Scientist: This site on the Micromonospora Asp23/Gls24 family envelope stress response protein mixes hydrophobic strand residues with acidic side chains and polar loops. How does a nanobody satisfy them all?

Target: MTAHPPTVPGVALPEPIIDAATVARIATETARQVDGVCAVNPASVRLHDQSVGLDLHLITWYGHNVAAVAETVRAAVADRITTSTGLTVVTVTVTVDDLLVPGVDGG

Starting nanobody, numbered sequentially: EVQLVESGGGLVQAGESLRLSCAASGSTISSSSAGWYRQPPGKQREGVAAISSRGGTGYAESVKGRFAISKANAKNTVYLQMNSLRPEDTAVYYCKVLISGREYWGQGTQVTVSS

Co-folded model of the target and the binder:
Amino acid sequence: MTAHPPTVPGVALPEPIIDAATVARIATETARQVDGVCAVNPASVRLHDQSVGLDLHLITWYGHNVAAVAETVRAAVADRITTSTGLTVVTVTVTVDDLLVPGVDGG
Amino acid sequence: EVQLVESGGGLVQAGESLRLSCAASGSTISSSSAGWYRQPPGKQREGVAAISSRGGTGYAESVKGRFAISKANAKNTVYLQMNSLRPEDTAVYYCKVLISGREYWGQGTQVTVSS
């Protein structure tokens, strides 16, 4: 069982603290949902005050335009983090590390 | 001299399970992404599953929910657990590992699923 930040009993639930781990989970899940994305490393998050920078690494499926997938991920993550957390997204860098493609036949 | 050696293939009946292994030597795979491909008889090789360098996984729709890719860094090995096998899963299975920007492939292991 994995330990999580403590909850204080008997106190009204405070507004969720927006921390790097929460941003990383939202960003990673958002990226995973984009068509053409096969796998996503957990997002790297730089959180300062109300601003956030993100680095995402993807594996994509063959048959998709890699640049288009990467741009869709960048835009979707920036939008989702903004709407979900209210943070100012200053950067989202998307790197495609690998393609899961057919072998020598190229398909 | 990076080498990948697949094992675990064989002949099984529909509904059974197999676990494929892809043991790497000559380099560690702890910082590497990996994938499994398969080539059914008379068809093009197709991607089946991938695992990113830090453990994110993805699957082809045809195997989602039945197959699980994993990477055991301490054993320098990539696995593919294949459950609820169907005759259409019959193929030669290949592992691929991306090490320092280069692709390395195993020799392939035959999986045959009879009804």
């Amino acid at each position: 069982m994995t330990a999580h930040p403590p909850t204080v009993p008997g106190v009204a639930l405070p507004e969720p603290i927006i921390d790097a781990a929460t941003v990383a989970r939202i960003a990673t899940e958002t990226a995973r949902q984009v068509d053409g994305v096969c796998a996503v490393n957990p997002a790297s998050v730089r959180l300062h005050d109300q601003s956030v920078g993100l680095d995402l690494h993807l594996i994509t499926w063959y048959g998709h335009n890699v640049a288009a997938v990467a741009e869709t991920v960048r835009a979707a993550v920036a939008d989702r983090i903004t709407t979900s957390t209210g943070l100012t997204v200053v950067t989202v860098t998307v790197t495609v590390d690998d393609l899961l493609v057919p072998g020598v036949d190229g398909g | 001299e990076v080498q990948l050696v697949e094992s675990g293939g064989g002949l099984v009946q529909a509904g059974e399970s197999l676990r494929l292994s892809c043991a790497a030597s000559g380099s560690t795979i702890s910082s590497s992404s990996a994938g499994w491909y398969r080539q059914p008889p008379g068809k093009q090789r197709e991607g089946v599953a991938a695992i990113s360098s830090r453990g994110g996984t993805g699957y082809a729709e045809s195997v989602k929910g039945r197959f699980a890719i994993s990477k055991a860094n301490a054993k320098n090995t990539v696995y593919l657990q294949m459950n609820s096998l169907r005759p259409e899963d019959t193929a030669v299975y290949y592992c691929k590992v991306l090490i320092s920007g280069r692709e390395y492939w195993g020799q392939g292991t035959q999986v045959t699923v009879s009804s």

Colleague: We can judge only by prediction. All structures and binding outcomes here are computed, not measured.

Scientist: The first step makes binder substitutions S52T, R54K and T57V in CDR2. S52 hydrogen-bonds to target N41, R54 to target N41 and P42, and T57 grazes target C38 and A39. True or false: predicted binding weakens.

Colleague: False, it strengthens, making this the current lead. T52 keeps its hydrogen bond and nestles against target A39, V40, N41 and I59, while K54 loses target P42. Threonine's extra methyl may help, but no substitution is isolated.

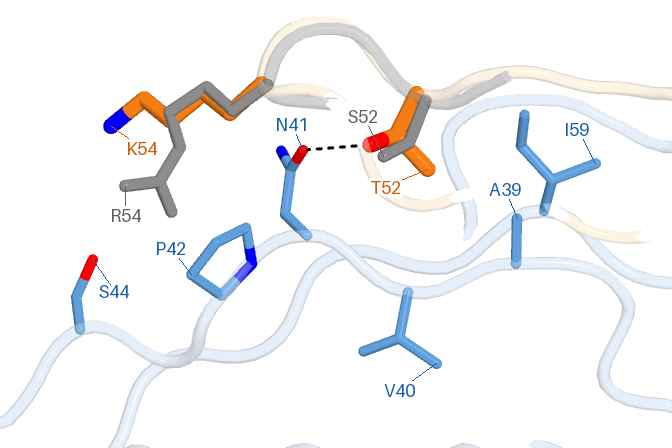
S52T and R54K near target A39 to P42 and I59, with old side chains gray, new ones orange and target residues blue. Throughout, dashed lines are the polar contacts of just the one model drawn; the text goes by what most predictions agree on, which may be fewer bonds.

Scientist: Binder Y59 brushes target C38 and W61. What happens with Y59W?

Colleague: Predicted binding gets weaker. Tryptophan makes the same glancing contacts, so they offer no explanation.

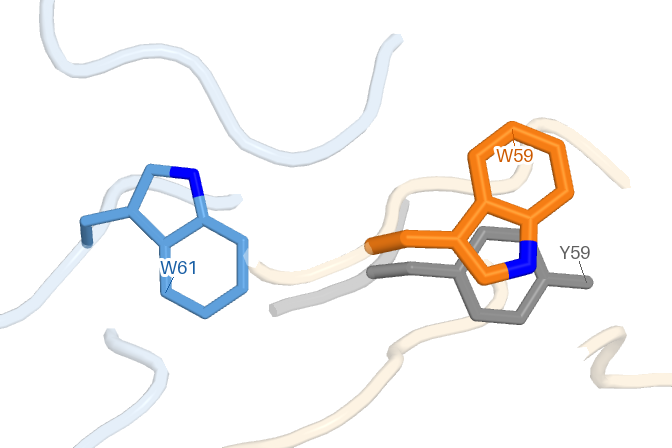
Y59W beside target W61.

Scientist: Binder L98, in CDR3, rests against target D98. Would L98R strengthen binding?

Colleague: Yes, in the prediction, and it joins the current lead. Arginine forms a salt bridge with target D98, probably satisfying a charge that leucine only covers.

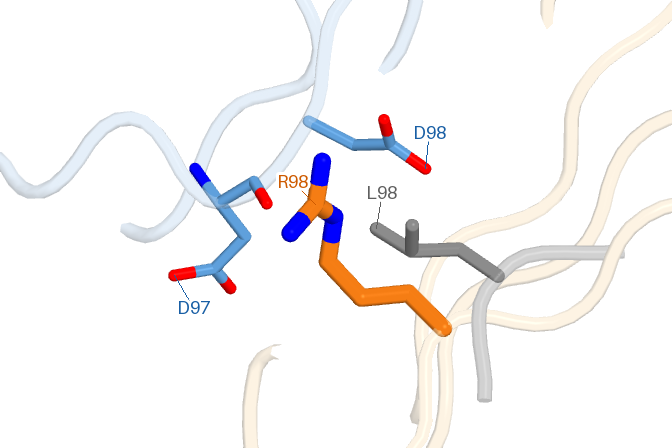
L98R beside target D97 and D98.

Scientist: Binder S33, in CDR1, hydrogen-bonds to target D98. Does S33D make the nanobody stick better?

Colleague: No, modelled binding is far worse. Aspartate touches target I59 but loses the hydrogen bond and sits near target D97, suggesting repulsion. Framework contacts with target V101 and G103 also go.

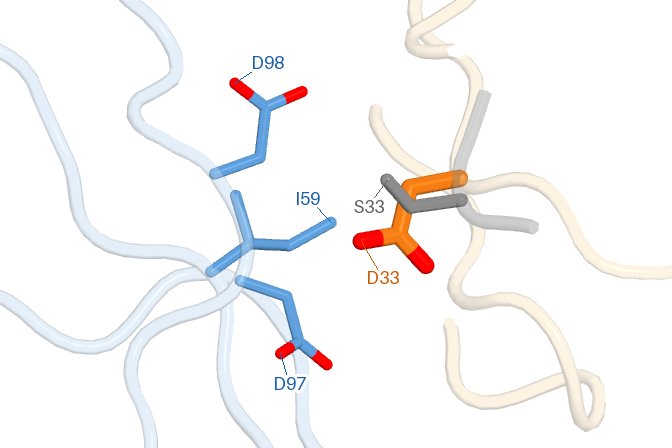
S33D near target I59, D97 and D98.

Scientist: Next come S53G, V57A and G58E. S53 hydrogen-bonds to target N41, V57's backbone now bonds to target R32, and G58 skims target C38 and A39. Tighter or looser than the current lead?

Colleague: Much looser by prediction, with no reliable placement on the target. Glutamate may not fit where glycine sits, though all three could contribute.

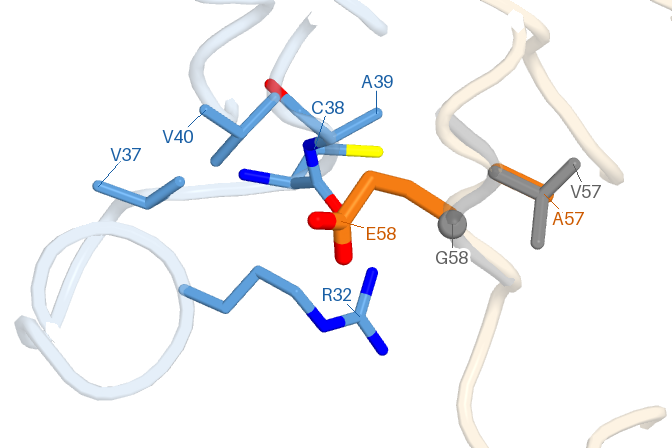
V57A and G58E, laid onto the earlier pose, near target R32, C38 and A39.

Scientist: Binder R98 pairs with target D98. True or false: R98Q weakens predicted binding.

Colleague: True, greatly. Glutamine still touches target D98, but the salt bridge goes, and CDR2 trades bonds to target N41 for bonds to target D97. Polarity apparently cannot replace charge.

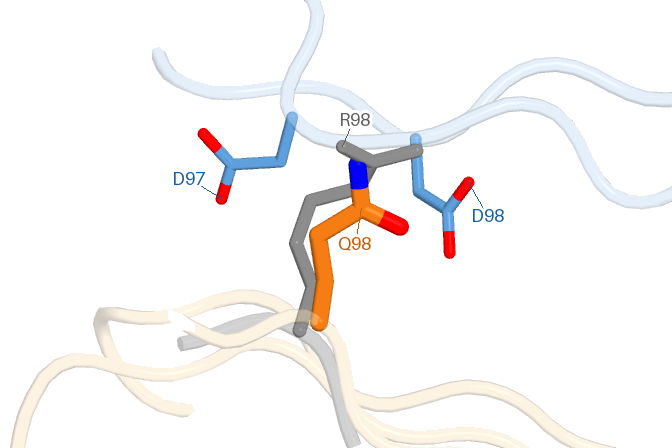
R98Q beside target D97 and D98.

Scientist: Binder T52 lies against target A39 to N41 and I59, G58 grazes target C38 and A39, and R98 has its salt bridge. What happens with T52S, G58L and R98Q?

Colleague: Expected binding falls steeply, and the complex becomes uncertain. R98Q is costly alone; lost packing at 52 and crowding at 58 may compound it.

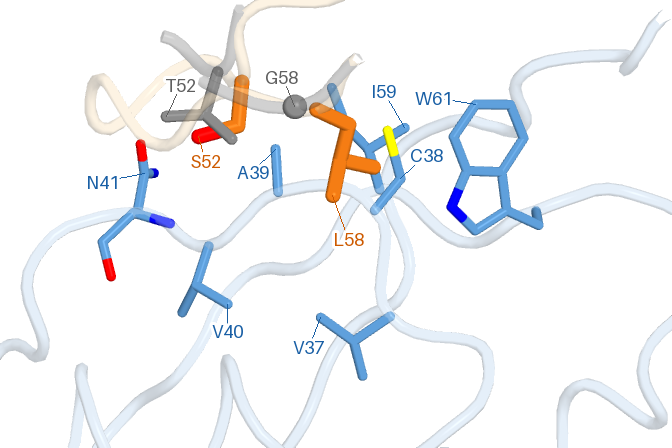
T52S and G58L, laid onto the earlier pose, near target C38 to N41, I59 and W61.

Scientist: T52I, V57T and R98L alter that same threonine, the valine bonded to target R32, and target D98's partner. Would binding strengthen?

Colleague: No, it is predicted to weaken sharply. I52 reaches target H57, L58 and D97, but its side chain cannot hydrogen-bond. T57 loses the backbone bond and L98 the salt bridge. Broader packing seemingly cannot repay those polar losses.

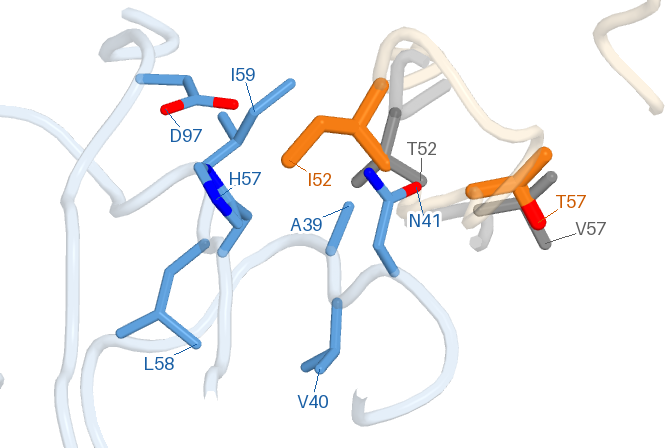
T52I and V57T near target A39 to N41, H57 to I59 and D97.

Scientist: Binder G56 lightly touches target A39 and V40. Does G56D improve the grip?

Colleague: No, computed binding is far worse, despite a salt bridge to target R32 and a hydrogen bond to target V40's backbone. The contacts don't explain it; perhaps the loop needs glycine's backbone freedom.

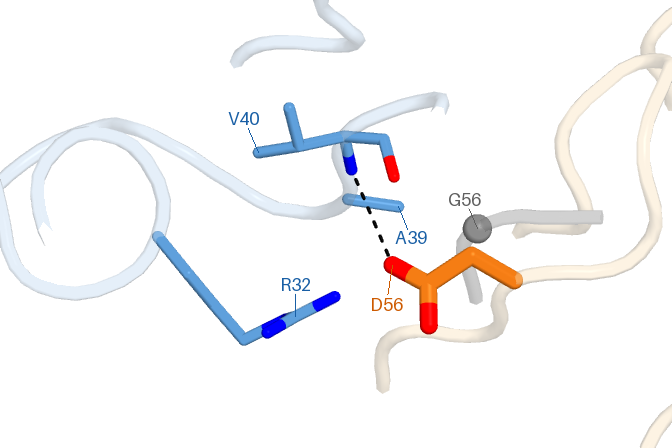
G56D near target R32, A39 and V40.

Scientist: Consider I51M, V57A and Y59R. I51 grazes target I59, V57 bonds to target R32, and Y59 brushes target C38 and W61. Tighter or looser?

Colleague: Neither; predicted affinity roughly matches the current lead, which stays. All three replacements make only faint contact, which may explain the tolerance. Elsewhere, bonds to target N41 and D98 give way to contacts with target H57 and L58.

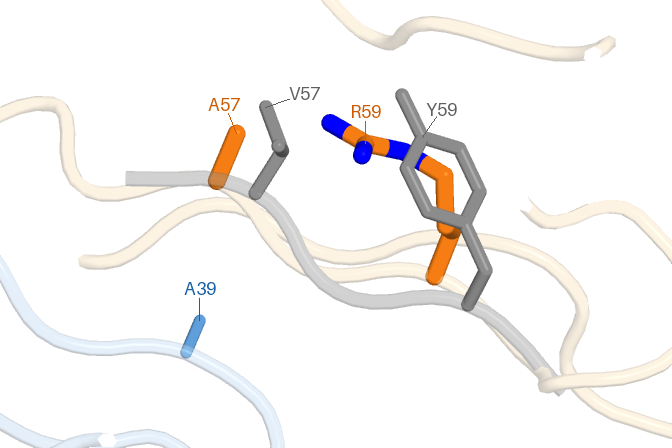
V57A and Y59R near target A39.

Scientist: Binder G58 just reaches target C38 and A39. True or false: G58I alone weakens predicted binding.

Colleague: True, severely, and no dependable docking emerges. There is probably too little room for a branched side chain against that strand.

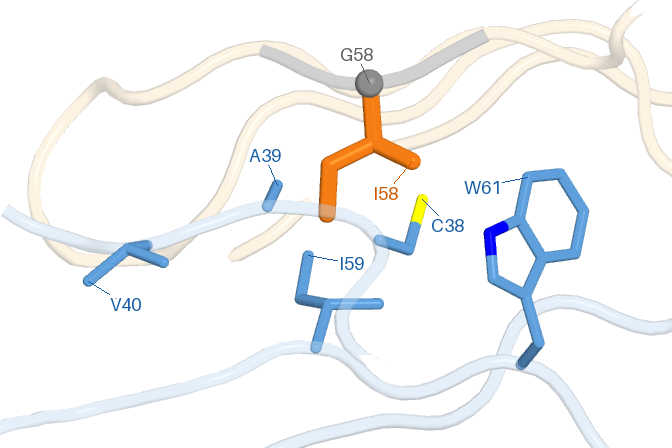
G58I, laid onto the earlier pose, near target C38 to V40, I59 and W61.

Scientist: Binder S53 hydrogen-bonds to target N41. What happens with S53A?

Colleague: Modelled binding improves, and the current lead takes this substitution. Alanine merely brushes target N41, while binder R98 gains packing against target D98. The hydroxyl's bond may not repay the cost of shedding water.

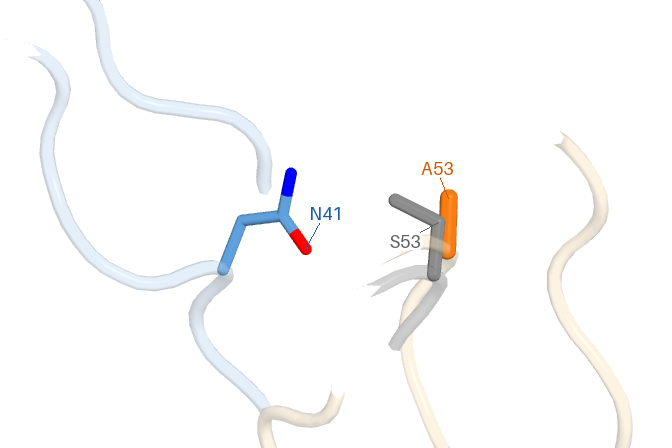
S53A beside target N41.

Scientist: Binder G56 skims target A39 to P42, V57 skims target R32, C38 and A39, and R98 pairs with target D98. Would G56I, V57T and R98S strengthen binding?

Colleague: No, predicted binding drops heavily, leaving no trustworthy arrangement. Losing both the glycine and the charge is a plausible cause.

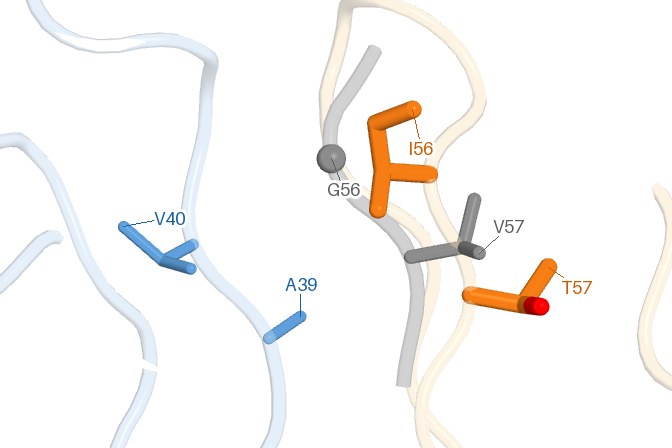
G56I and V57T near target A39 and V40.

Scientist: Binder S33 bonds to target D98, G58 grazes target C38 and A39, and I99 has no steady partner. Do S33T, G58A and I99E help?

Colleague: No, expected binding is much worse. T33 keeps the bond and A58 presses against the same pair, so the contacts give no clear cause. Crowding or added negative charge might matter.

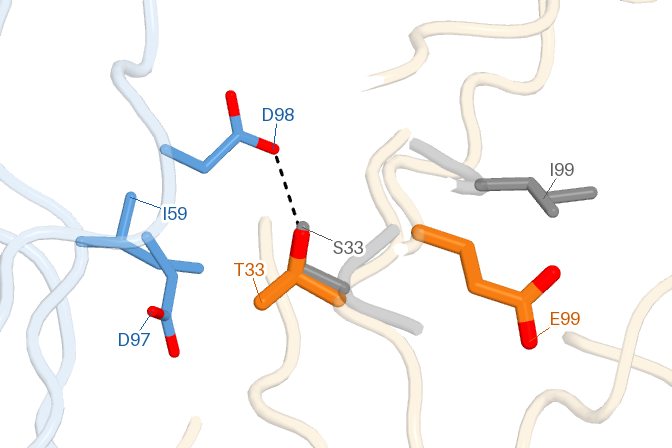
S33T and I99E with target I59, D97 and D98.

Scientist: G55K, G56Q and V57Q replace residues lightly touching target R32 and C38 to P42. Tighter or looser?

Colleague: Far looser in the prediction, with no convincing complex. Replacing both glycines may distort the CDR2 turn.

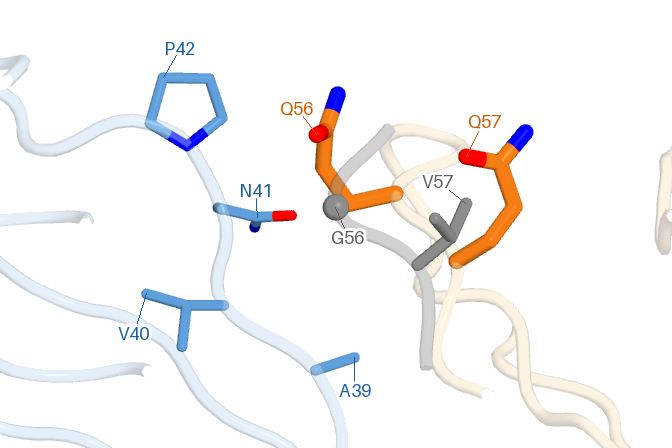
G56Q and V57Q near target A39 to P42.

Scientist: Binder T52 sits among target A39, V40 and I59 and bonds to target N41. True or false: T52R weakens predicted binding.

Colleague: True, drastically, and the binder's placement becomes unreliable. Arginine is probably too long for that niche.

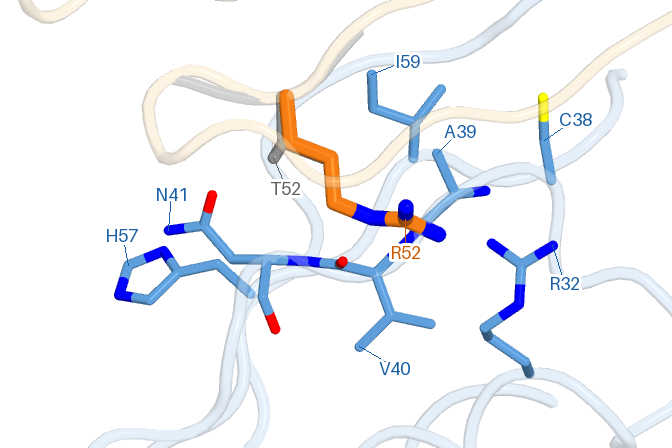
T52R, laid onto the earlier pose, near target R32, C38 to N41, H57 and I59.

Scientist: Binder Y59 now brushes only target W61. What happens with Y59W on this lead?

Colleague: Computed binding gets much weaker. Tryptophan adds just a faint touch of target C38, leaving the loss unexplained.

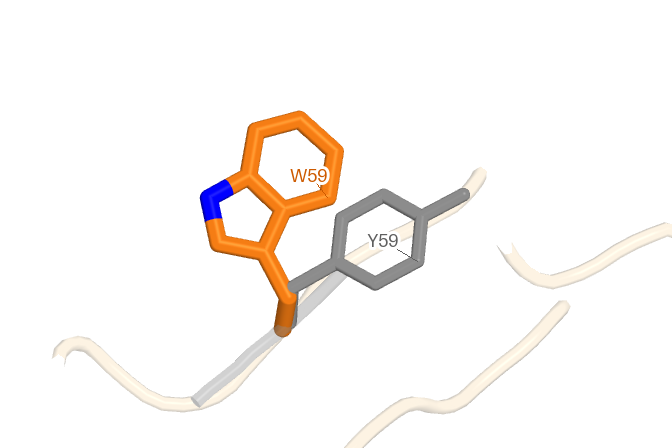
Y59W, with no target residue close enough to draw.

Scientist: Binder I51 grazes target I59, Y59 grazes target W61, and E103 lies near like-charged target D98. Would I51L, Y59R and E103K strengthen binding?

Colleague: No, it is predicted to weaken greatly. K103 removes the like-charge pairing, but binder S33 and Y37 lose hydrogen bonds to target D98 and V101, respectively. Those losses may outweigh any relief.

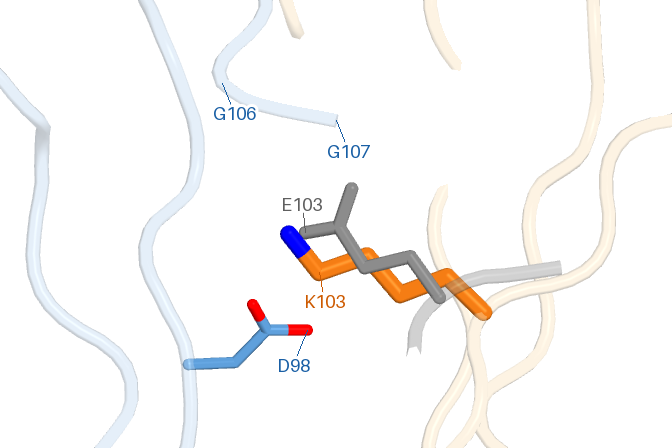
E103K near target D98, G106 and G107.

Scientist: Which design comes out best?

Colleague: The one carrying S52T, S53A, R54K, T57V and L98R, with a confidently modelled interface and far better predicted binding than the start: EVQLVESGGGLVQAGESLRLSCAASGSTISSSSAGWYRQPPGKQREGVAAITAKGGVGYAESVKGRFAISKANAKNTVYLQMNSLRPEDTAVYYCKVRISGREYWGQGTQVTVSS

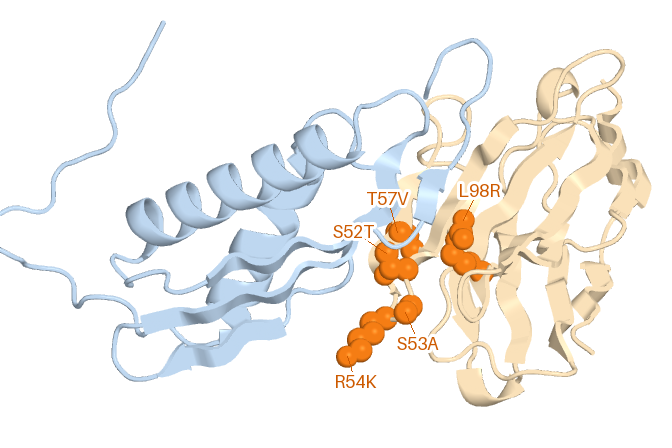
The final complex, target pale blue and binder pale orange, with changed side chains as orange spheres.

Scientist: So what does this target want?

Colleague: The predictions favor surrounding target D98 with positive charges, binder K96 and R98, and a small hydrogen-bond donor, binder S33. In CDR2 they favor compact T52, which both packs and bonds to target N41, and alanine at 53, with K54's backbone also holding that asparagine. Binder A50 meets hydrophobic target I59 and L100, while framework Y37, E46 and G47 hold target L100, V101 and G103, though no step varies these or K96.

They disfavor acid at binder 33, neutral residues at 98, arginine at 52, tryptophan at 59, and replacing the glycines at 56 and 58, even when the replacement adds contacts.